Interviewer: The target is a Roadblock/LAMTOR2 domain-containing protein from Scleractinia: MDDLDVQAFQASVSKTDVERVLRRIQSHQGVIALMVTNRDGLILRSNLDLNTTRLYAVQYQSLINMTRSAVRELDPQNELCFIRVRNKRHEIMVAPTEDLVLIVVQLIGNVTESVQEAVFE

The starting binder is a nanobody: EVQLQASGGGLVQAGGSLRLSCAASGRTSSIVRAAWFRQAPGKEREFVTAIWASDDITSYTDSVKGRFTISRDNAKNTVYLEMNSLKPEDTAVYYCATVGAYYNSDSGRVKIDIYWGQGTQVTVSS

With each chain numbered sequentially, where do they meet?

Designer: The nanobody's CDR1 and CDR2 loops face the target around Q26, I32 and N47. CDR3 reaches across to the target's L55, H90 and L107, while framework residues cover its V111, T112 and V115. Structures and outcomes alike are computed predictions, with nothing measured in a lab. Each design is compared with the template, the best design so far.

Interviewer: What does I to P at binder position 112 do?

Designer: This CDR3 isoleucine rests against target I32 and Y56, and its backbone hydrogen-bonds to target H90. The substitution brings a large predicted loss, with no reliable binding arrangement. Proline lacks an amide hydrogen and restricts the backbone, which may disrupt this stretch.

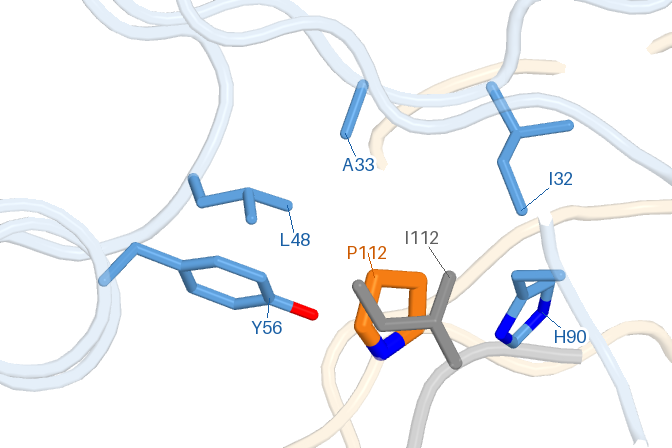
Position 112, I to P, near target I32, Y56 and H90, with the old side chain gray, the new one orange and target residues blue. The close-ups each come from a single predicted structure, whose polar contacts are dashed; the text goes by what most predictions agree on, which may be fewer bonds.

Interviewer: And V to I at position 99?

Designer: The binder's V99, in CDR3, touches target I32. The modelled interaction gets weaker. Isoleucine meets the same partner, so the contacts don't explain the loss, though space may be tight.

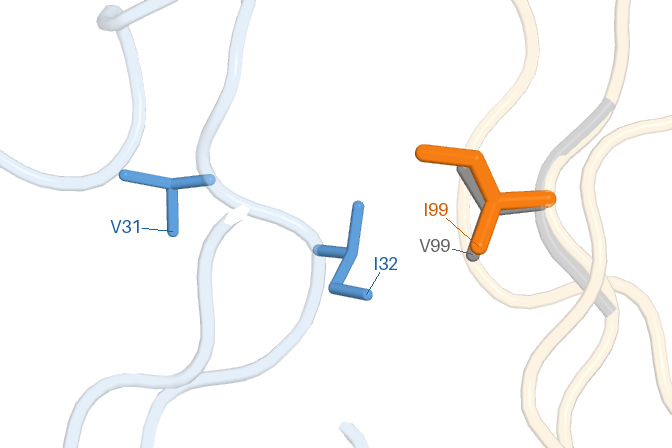
Position 99, V to I, beside target V31 and I32.

Interviewer: What about R to T at position 33?

Designer: This CDR1 arginine hydrogen-bonds to the target backbone at Q26, H28 and V31. Replacing it is predicted to be strongly deleterious, and the binder cannot be placed with confidence. Threonine probably lacks the reach and the multiple donors to serve those carbonyls.

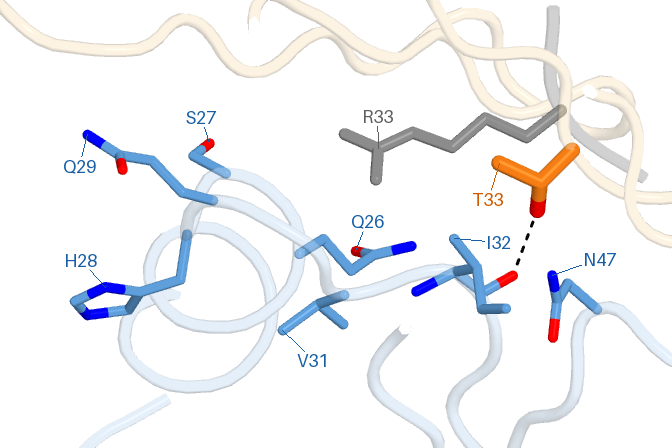
Position 33, R to T, with target Q26, H28 and V31.

Interviewer: Suppose we combine W to F at 52, V to T at 99 and I to G at 112?

Designer: The binder's W52, in CDR2, hydrogen-bonds to the backbone of target Q26 and lies against Q26, V31, I32, A33 and N47. The other two both touch target I32. The predicted loss is large, leaving no dependable pose. All three substitutions remove nonpolar surface, and phenylalanine also lacks tryptophan's ring donor, but their shares cannot be separated.

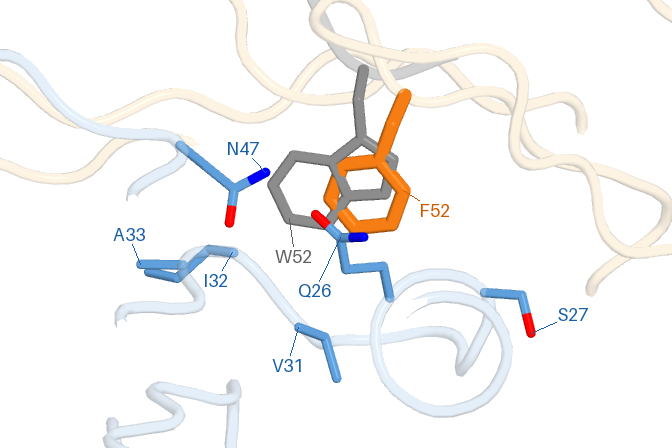
Position 52, W to F, among target Q26, V31, I32, A33 and N47.

Interviewer: How about R to N at 33 with Y to R at 103?

Designer: Binder R33 makes those backbone bonds, and Y103, in CDR3, leans on target N51 and L55. The modelled interaction becomes far weaker, with no trustworthy placement. Asparagine is short, like threonine, so losing the arginine could suffice, although position 103 may contribute.

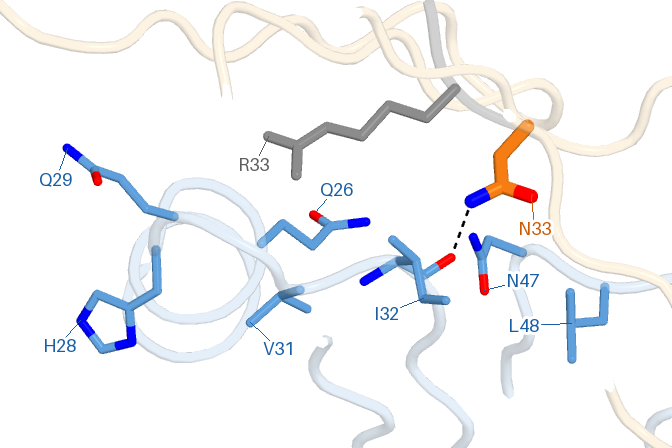
Position 33, R to N, near target Q26, H28 and V31.

Interviewer: And W to N at 52 with K to R at 111?

Designer: Binder W52 has its broad contact patch, whereas K111, in CDR3, only grazes target E121. The pair is predicted to be strongly deleterious, and the docking becomes uncertain. Losing the large ring is the likelier cause, though neither substitution is tested alone.

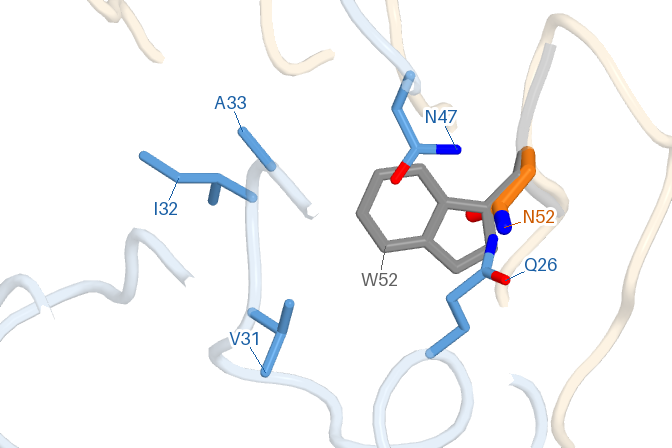
Position 52, W to N, laid onto the template's pose near target Q26, I32 and N47.

Interviewer: What happens with S to D at position 54?

Designer: This CDR2 serine hydrogen-bonds to target N47. There is a large predicted loss, and no convincing complex emerges. Aspartate is bigger, charged and unable to donate a side-chain hydrogen bond, any of which might be a poor fit here.

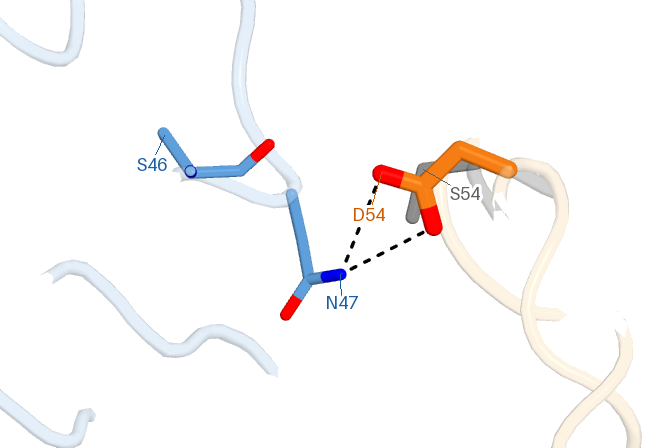
Position 54, S to D, beside target S46 and N47.

Interviewer: What of I to L at 57 with I to Y at 114?

Designer: Binder I57, in CDR2, sits against target R23 and Q26, and I114, in CDR3, against target L107 and V115. The modelled interaction gets stronger, and this design becomes the template. Leucine keeps the same partners, while tyrosine keeps its own and adds target V111. The ring plausibly covers this hydrophobic patch more fully, but the gain belongs to the pair.

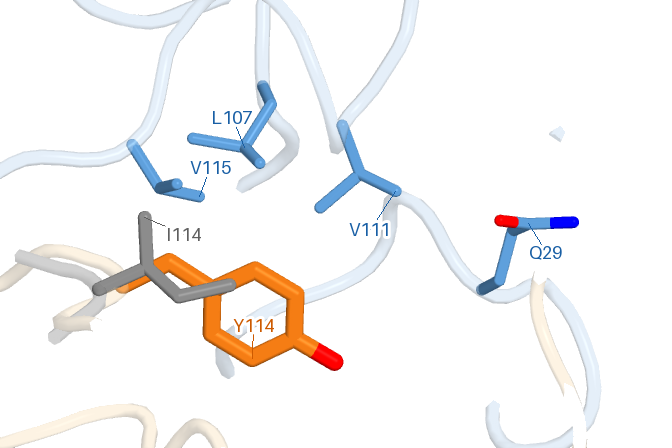
Position 114, I to Y, with target L107, V111 and V115.

Interviewer: How do D to Y at 113 and Y to N at 115 fare?

Designer: In the template's CDR3, D113 forms a salt bridge with target R89, and Y115 touches target A118. The result is a predicted loss. The new tyrosine merely brushes A118, and the asparagine finds no lasting partner. The binder also shifts, rearranging several contacts and separating its Y114 from target V111. Either the missing contacts or that movement could be responsible.

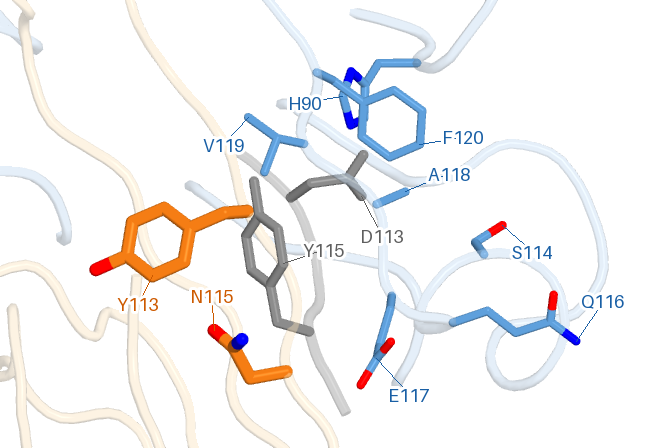
Positions 113, D to Y, and 115, Y to N, near target H90, A118 and V119.

Interviewer: And V to H at position 32?

Designer: This CDR1 valine nestles against target N47 and L48. The substitution is predicted to be deleterious. Histidine retains both neighbors, so the contacts offer no clear explanation; a compact nonpolar group may simply suit L48 better.

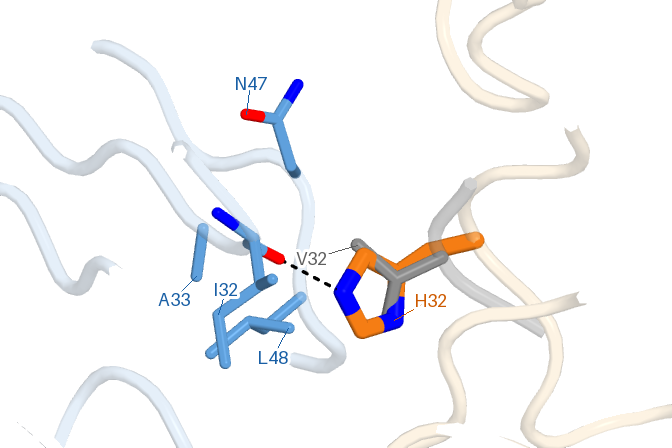
Position 32, V to H, by target N47 and L48.

Interviewer: Take L to V at 57, D to E at 113 and Y to F at 115 together.

Designer: These binder residues contact target R23 and Q26, R89, and A118, respectively. The modelled interaction weakens. Valine reaches only Q26, and neither glutamate nor phenylalanine holds a stable contact. Binder I112 switches its backbone bond from target H90 to R89, and binder S59 gains one to target S27. The substitutions preserve general chemistry, so altered shape and reach may matter, but none can be singled out.

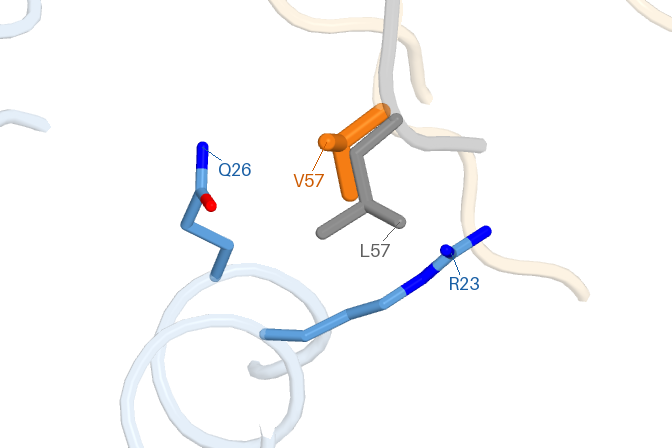
Position 57, L to V, next to target R23 and Q26.

Interviewer: What does A to V at position 101 do?

Designer: This CDR3 alanine hardly reaches target L48. The substitution is predicted to be beneficial and joins the template. Valine sits against L48, probably filling a hydrophobic gap. Other contacts adjust: binder Y114 hydrogen-bonds to target H90, binder I112 trades its backbone bond to H90 for packing, and binder Y103 leaves target N51 and gains a backbone bond to T52. The binder's D113 loses its salt bridge, which therefore seems dispensable here.

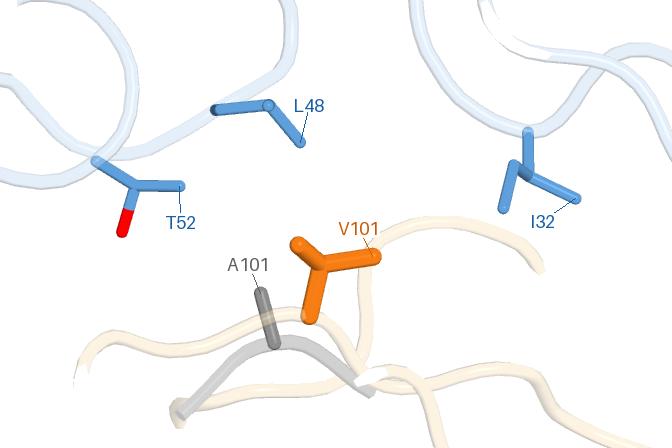
Position 101, A to V, with target I32, L48 and T52.

Interviewer: What about V to T at 32, D to S at 55 and Y to E at 102?

Designer: Binder V32 touches target L48. D55, in CDR2, hydrogen-bonds to target Q26 and pairs with target R45, while Y102, in CDR3, skims target D49 and T52. A large predicted loss follows, without a credible pose. Threonine adds polarity beside L48, serine may fall short of Q26, and glutamate could repel D49. Any of these might contribute.

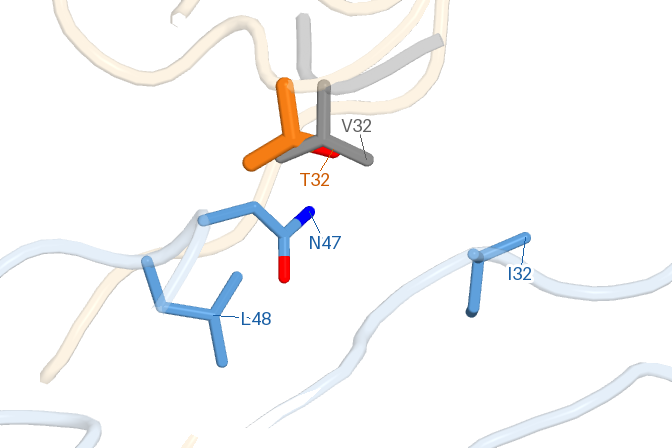
Position 32, V to T, near target I32, N47 and L48.

Interviewer: And D to N at 55, G to L at 100 and Y to Q at 103?

Designer: Binder D55 has those same two partners, and G100, in CDR3, has no consistent target contact. Y103 touches target L55 and bonds to target T52 through its backbone. This is a predicted gain, and all three enter the template. Asparagine keeps the Q26 bond without the salt bridge, glutamine preserves both of tyrosine's contacts, and leucine stays clear of the target. These contacts don't account for the improvement, though an effect on loop shape is possible.

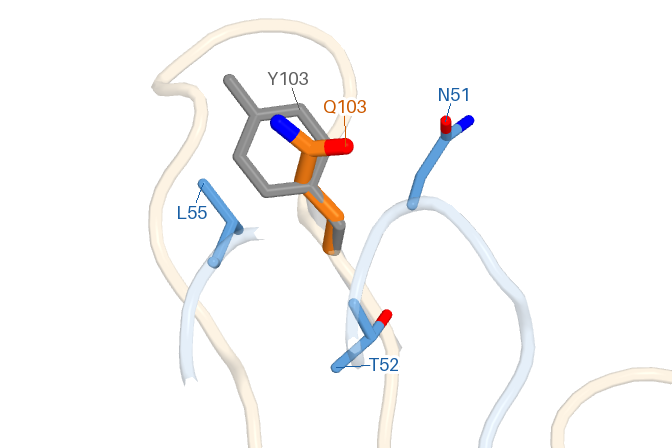
Position 103, Y to Q, alongside target N51, T52 and L55.

Interviewer: What about D to N at position 106?

Designer: This CDR3 aspartate has no persistent contact with the target. The substitution is predicted to be neutral, so the template stands. Asparagine makes no lasting contact either, which probably explains why the charge matters little.

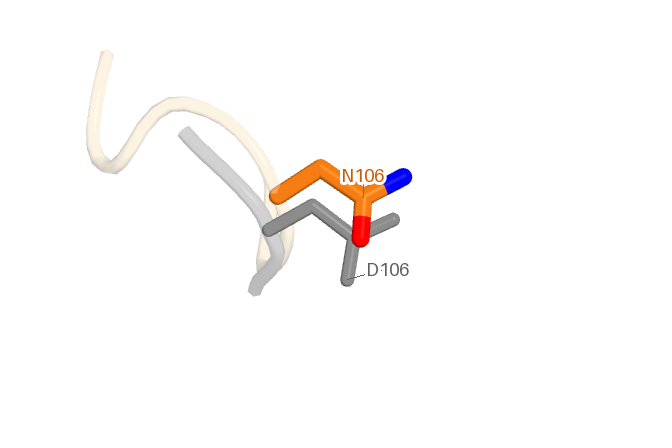
Position 106, D to N, with no target residue close enough to draw.

Interviewer: Which design is best overall?

Designer: The one carrying N55, L57, L100, V101, Q103 and Y114. Its modelled interaction is far stronger than the starting design's, and the interface is confidently predicted.

Its sequence is: EVQLQASGGGLVQAGGSLRLSCAASGRTSSIVRAAWFRQAPGKEREFVTAIWASNDLTSYTDSVKGRFTISRDNAKNTVYLEMNSLKPEDTAVYYCATVLVYQNSDSGRVKIDYYWGQGTQVTVSS

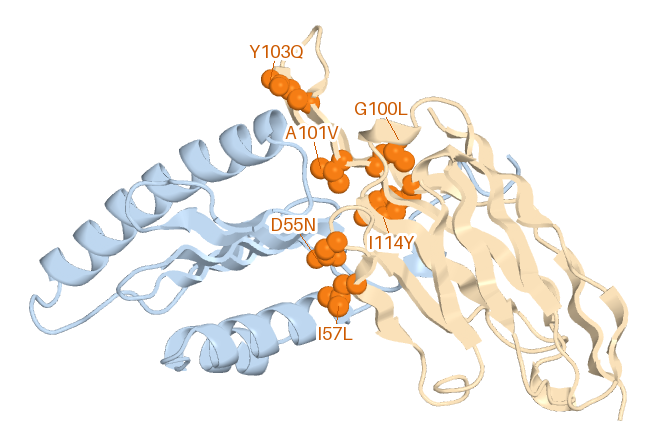
The final complex, with the target pale blue, the binder pale orange and side chains that differ from the start as orange spheres.

Interviewer: So what does this target want from a binder?

Designer: The predictions favor a long hydrogen-bond donor, R33, for the target's backbone around H28, and a small hydroxyl, S54, for target N47. They also favor keeping the broad ring of binder W52, though that evidence comes from combined substitutions. Compact hydrophobic side chains suit the middle of the site: binder V32 and V101 against target L48, and binder V99 and I112 against target I32.

The best design also sets Y114 against target L107, V115 and H90, and N55 and L57 against target Q26, while framework F37 and W116 cover the region around target T112. It needs neither starting salt bridge.

The predictions argue against shortening binder R33, putting proline at 112 or aspartate at 54, enlarging V99 or V32, and replacing D113 and Y115 together.